Q: How can a small helical protein hold on to a surface where nonpolar patches lie among acidic and basic side chains? That is the problem posed by this site on a zinc finger DksA/TraR C4-type domain-containing protein from Bacteria candidate phyla.

The target sequence is: MNTKQYQQALEDEQHIVVAELRTLGVENPENPGDWITTSSGVNEADENVVADRTEDWAARRATLALLETRYKNIIRALNKIEAGTYGTCEICNNAIETARLDANPAARTCKTHLEAEGELEN

The starting minibinder, of 63 residues, is: DNFFLSEEKKRKIKKIMEKVKELKKLKEFVESSNMSDRRKEFLLAIISQKIDELYELREQIMN

A: It has to cover those patches without leaving buried charges unpaired, and this binder meets them with two helices. All structures and outcomes here are computed, and none is backed by experiment. Each candidate makes substitutions in the best binder so far, called the parent.

Q: What happens with Lys12 to Tyr, Phe29 to Leu, Glu53 to Leu and Glu56 to Phe?

A: Lys12 and Glu53 form salt bridges with target Glu115 and Arg100, respectively. Phe29 rests against target Asp56 and Ala59, and Glu56 against target Leu114. The candidate scores far below the parent and has no reliable placement. Losing both bridges may contribute, but the four effects cannot be separated.

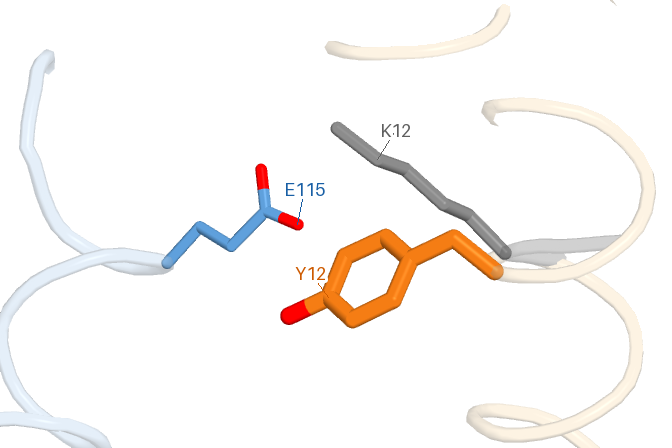
Lys12 to Tyr, overlaid on the parent's pose near target Glu115, with the old side chain gray, the new one orange and target residues blue. The close-ups each come from a single predicted structure, whose polar contacts are dashed; the text follows the consensus of the predictions, so the two can differ.

Q: And Phe29 to Lys with Leu57 to Asn?

A: Phe29 covers target Asp56 and Ala59, while Leu57 lies against target Glu115. By the model, this pair is far less likely to bind. Its position is uncertain, perhaps because two nonpolar contact residues become polar.

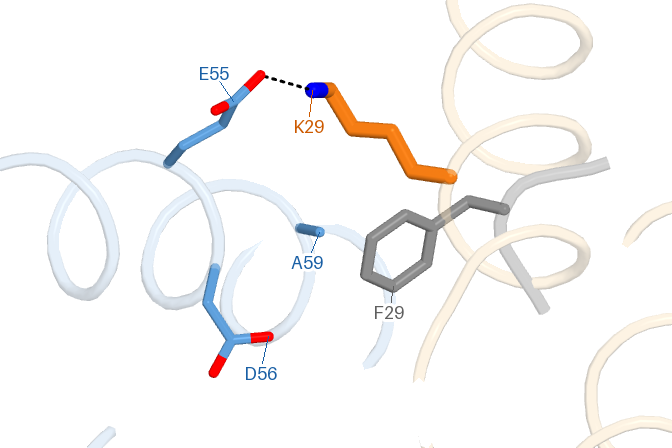
Phe29 to Lys, with target Glu55, Asp56 and Ala59.

Q: What about Lys12 to Asn with Lys50 to Met?

A: Lys12 pairs with target Glu115, and Lys50 only grazes target Leu66. The result is far inferior by the score, with no dependable binding geometry. Neutral Asn cannot keep the salt bridge, which may be part of the cause.

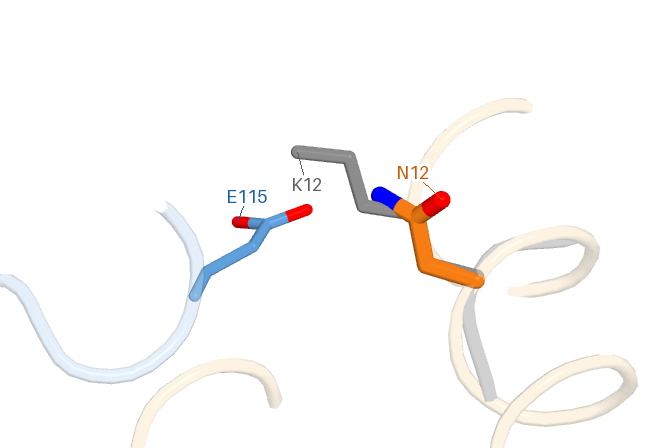
Lys12 to Asn, overlaid on the parent's pose beside target Glu115.

Q: How does Phe29 to Val fare alone?

A: Replacing the ring that meets target Asp56 and Ala59 gives a candidate that scores below the parent. Val keeps only the Ala59 contact, probably because it reaches less far.

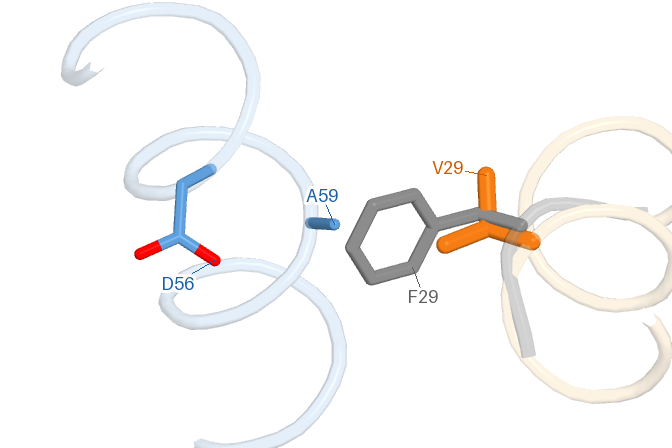
Phe29 to Val, with target Asp56 and Ala59.

Q: What comes of Lys12 to Leu with Arg39 to Val?

A: Lys12 bridges to target Glu115, while Arg39 bridges to target Glu20 and touches Thr23 nearby. Binding is much less likely, by the model, which finds no convincing arrangement. Both acidic groups lose a positive partner, a plausible reason.

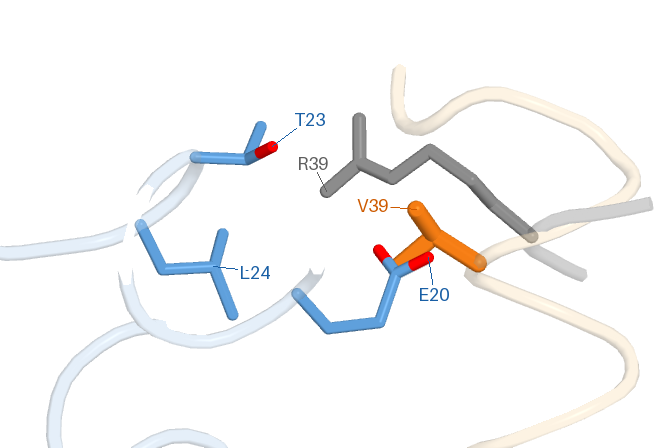
Arg39 to Val, with target Glu20, Thr23 and Leu24.

Q: And Phe29 to Asn with Phe42 to Trp?

A: Phe29 contacts target Asp56 and Ala59, and Phe42 sits against target Ile16, Val17 and Glu20. This candidate is inferior by the score. Trp adds target Leu67, but Asn retains only Ala59, and binder Lys12 loses its close packing with target Glu115. The losses may outweigh the gain.

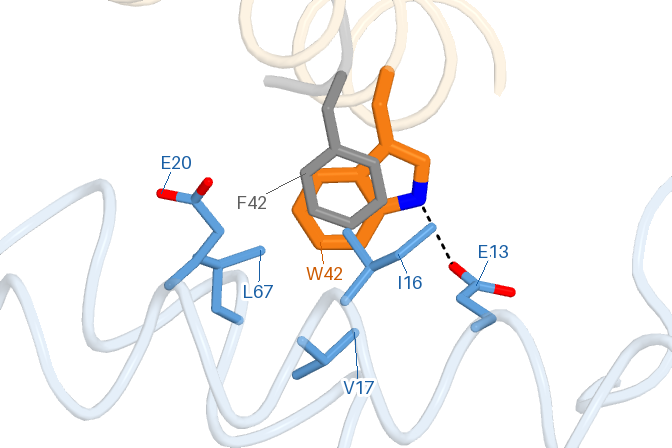
Phe42 to Trp, with target Glu13, Ile16, Val17, Glu20 and Leu67.

Q: What about Lys12 to Ile with Glu53 to Trp?

A: The old residues pair with target Glu115 and Arg100, although Glu53 also lies near the like charge of target Glu117. The candidate scores far below the parent and cannot be placed with confidence. Any relief from repulsion seems insufficient to offset two lost bridges and the added bulk.

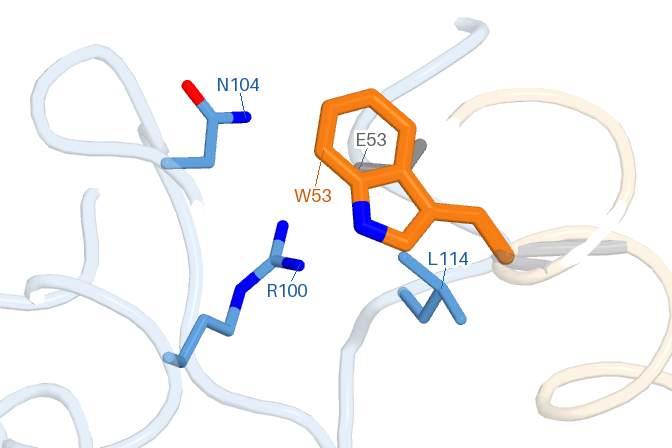
Glu53 to Trp, overlaid on the parent's pose near target Arg100, Asn104 and Leu114.

Q: How about Arg39 to Lys with Glu56 to Leu?

A: Arg39 engages target Glu20 and Thr23, and Glu56 touches target Leu114. By the model, this version is less likely to bind. Yet Lys keeps the Glu20 bridge and hydrogen bonds to Thr23, while Leu meets target Lys111 and Leu114. These contacts do not explain the decline.

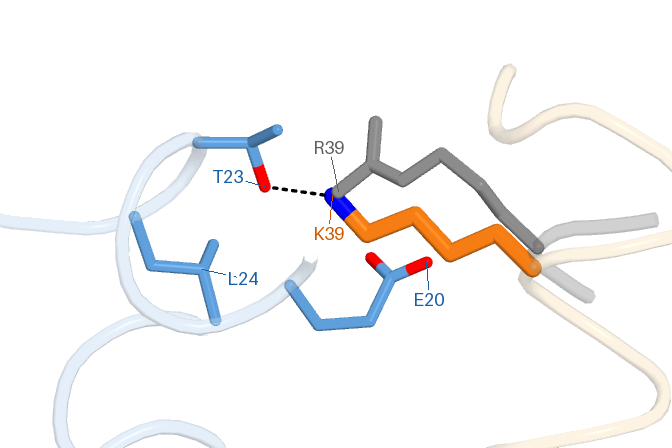
Arg39 to Lys, with target Glu20, Thr23 and Leu24.

Q: What follows from Leu26 to Val with Gln49 to Met?

A: Leu26 covers target Ala59 and Ala62, and Gln49 hydrogen bonds to the target's Arg70 and Ala103 backbone. The candidate scores about level with the parent, which is retained. Val meets target Thr63 instead, and Met lies against target Arg70 and Asn104. Binder Glu53 gains contacts with target Asn104 and Leu114, while binder Ile46 loses target Arg70. The exchanges appear to cancel.

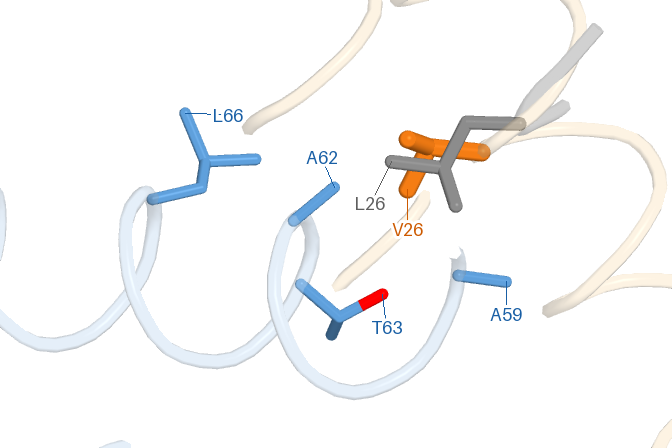
Leu26 to Val, with target Ala59, Ala62, Thr63 and Leu66.

Q: And Leu43 to Glu by itself?

A: Leu43 nestles against target Thr63 and Leu67. Its replacement is far inferior by the score, and no trustworthy complex emerges. The likely problem is the cost of stripping water from a carboxylate at a largely nonpolar spot.

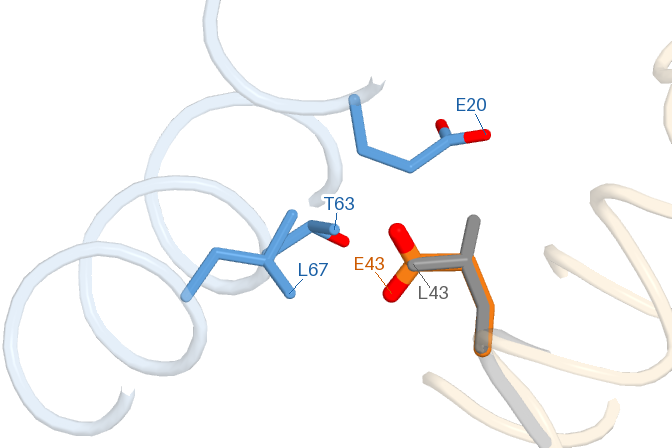
Leu43 to Glu, overlaid on the parent's pose near target Glu20, Thr63 and Leu67.

Q: What about Leu23 to Ile with Leu43 to Phe?

A: Leu23 just brushes target Leu66, and Leu43 covers target Thr63 and Leu67. This one scores below the parent. Ile makes no lasting contact, while Phe keeps both partners and adds target Glu20. Binder Glu53 gains target Leu114, but binder Leu26 loses target Ala59, so the larger ring may shift the fit.

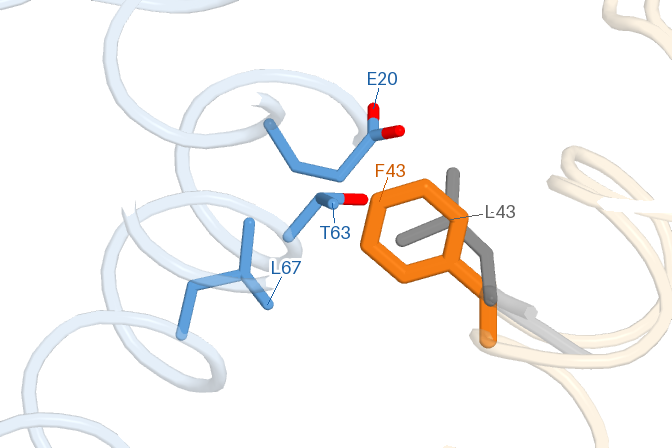
Leu43 to Phe, with target Glu20, Thr63 and Leu67.

Q: What does Leu57 to Ile do?

A: Leu57 lies against target Glu115. With Ile there, the design is far more likely to bind, by the model, and becomes the parent. Ile touches target Leu114 as well as Glu115, and binder Glu53 also reaches Leu114. Since the two side chains are isomers, branching nearer the backbone presumably fits this patch better.

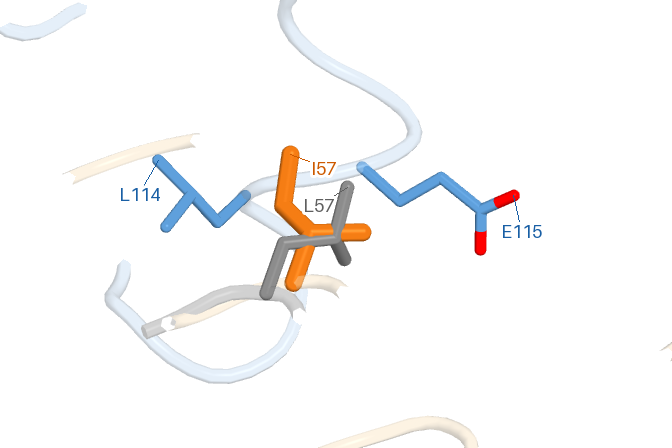
Leu57 to Ile, with target Leu114 and Glu115.

Q: And Lys12 to Arg with Phe29 to Tyr?

A: Lys12 rests against and bridges to target Glu115, and Phe29 meets target Asp56 and Ala59. The candidate is superior by the score, so both substitutions carry forward. Arg keeps the bridge without the packing, while Tyr keeps the ring's contacts and adds a hydrogen bond to Asp56. That bond may help, though neither substitution appears alone.

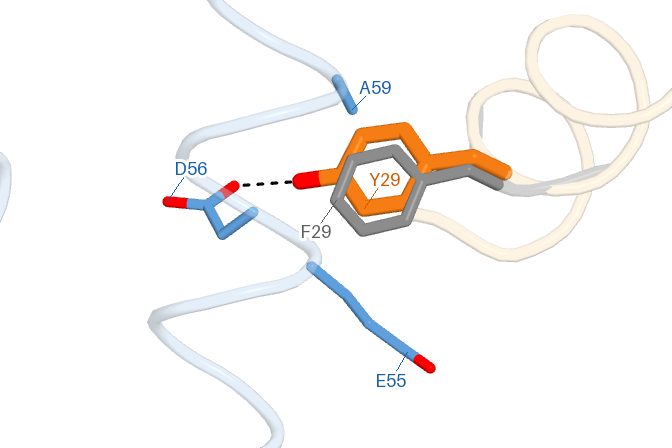
Phe29 to Tyr, with target Glu55, Asp56 and Ala59.

Q: What about Arg12 to Ala, Leu26 to Arg, Phe42 to Leu and Ile57 to Leu?

A: In this parent, their target partners are Glu115 for Arg12, Ala59 and Ala62 for Leu26, Ile16 and Val17 for Phe42, and Leu114 and Glu115 for Ile57. The combination scores far below it. Ala loses the bridge, Arg26 merely skims target Leu66, Leu42 trades target Ile16 for Glu20 and Leu67, and Leu57 loses target Leu114. Binder Tyr29 also loses its hydrogen bond. New contacts from binder Arg38 and Arg39 apparently cannot compensate.

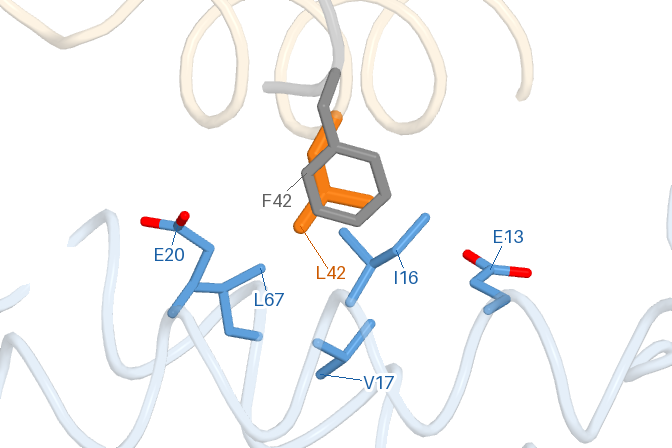
Phe42 to Leu, with target Glu13, Ile16, Val17, Glu20 and Leu67.

Q: How does Glu8 to Asp fare?

A: Glu8 has no persistent contact with the target. The score is essentially unchanged, and the parent stays. Asp makes none either, as expected for a position outside the interface.

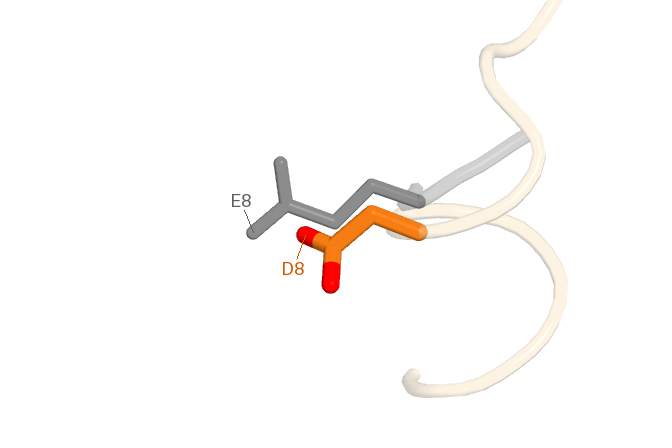
Glu8 to Asp, with no target residue near enough to draw.

Q: What happens with Tyr29 to His, Asn34 to Asp, Ile46 to Leu and Gln49 to Leu?

A: Tyr29 contacts target Ala59 and hydrogen bonds to target Asp56, while Asn34, in a loop, has no regular partner. Ile46 meets target Leu66 and Arg70, and Gln49 hydrogen bonds to that arginine. This candidate scores above the parent and replaces it. His keeps only Ala59, Asp34 remains unengaged, and Leu46 keeps both partners. Leu49 lies against target Asn104, to which binder Glu53 gains a hydrogen bond. The fit around Asn104 may outweigh the lost bonds, but no single substitution can take the credit.

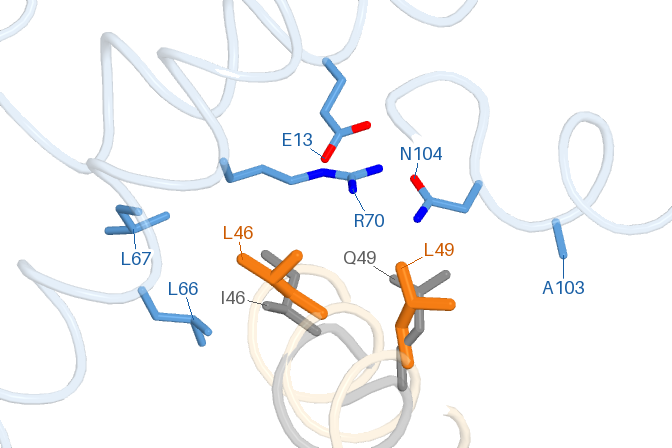
Ile46 to Leu and Gln49 to Leu, with target Glu13, Leu66, Leu67, Arg70, Ala103 and Asn104.

Q: And Phe42 to Leu, Leu49 to Asp, Ile57 to Leu and Gln60 to Lys?

A: Phe42 now spans target Glu13, Ile16, Val17 and Glu20. Leu49 meets target Asn104, Ile57 covers target Leu114 and Glu115, and Gln60 hydrogen bonds to the backbone of target Lys111. By the model, binding becomes far less likely. Leu42 touches just target Val17 and Leu67, Asp49 disengages, Leu57 loses Leu114, and Lys60 only grazes target Lys111 and Thr112. Binder Leu46 loses target Leu66, and binder Glu53 its bond to Asn104, suggesting a looser fit along the second helix.

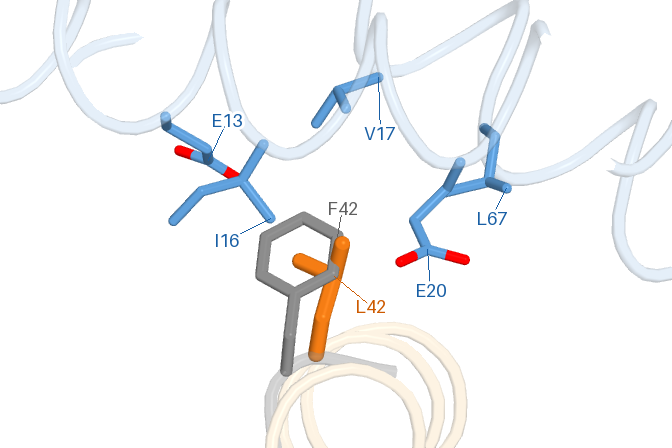
Phe42 to Leu, beside target Glu13, Ile16, Val17, Glu20 and Leu67.

Q: What about Arg39 to Glu, Leu46 to Phe, Glu56 to Arg and Ile57 to Arg?

A: Arg39 and Glu56 bridge to target Glu20 and Lys111, respectively. Leu46 meets target Leu66 and Arg70, and Ile57 target Leu114 and Glu115. The candidate is far inferior by the score, and its placement is unresolved. Both charge reversals would put like charges together, a probable penalty, though the bulkier residues at 46 and 57 may also matter.

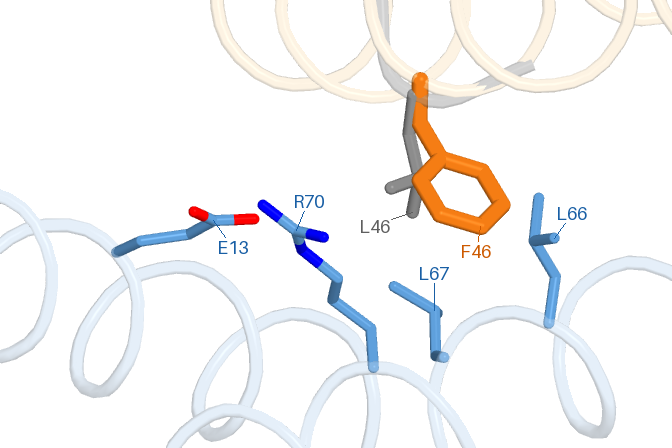
Leu46 to Phe, overlaid on the parent's pose near target Glu13, Leu66, Leu67 and Arg70.

Q: Which design is best overall?

A: It carries Lys12 to Arg, Phe29 to His, Asn34 to Asp, Ile46 to Leu, Gln49 to Leu and Leu57 to Ile. It scores far above the start, with a confidently predicted interface.

Its sequence is: DNFFLSEEKKRRIKKIMEKVKELKKLKEHVESSDMSDRRKEFLLALISLKIDELYEIREQIMN

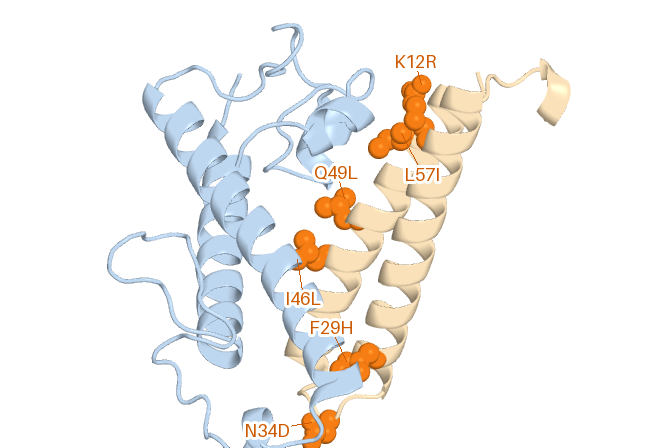
The final complex, with the target pale blue, the binder pale orange and side chains that differ from the start as orange spheres.

Q: What does this target want from a binder?

A: The predictions favor well-fitted nonpolar side chains, mostly on the second helix: Phe42 against target Ile16 and Val17, Leu43 against target Thr63 and Leu67, Leu46 against target Leu66 and Arg70, and Leu49 against target Asn104. The clearest single gain comes from Ile57, beside target Leu114 and Glu115. On the first helix, Leu26 and a ring at position 29 cover target Ala59.

They also favor complementary polar groups: Arg12 and Arg39 for target Glu115 and Glu20, Glu53 and Glu56 for target Arg100 and Lys111, and Gln60 for that lysine's backbone. They argue against an acidic residue at binder position 43 or a small one at 29. Removing or reversing the paired charges and shrinking Phe42 also look unfavorable, although that evidence comes only from combined substitutions.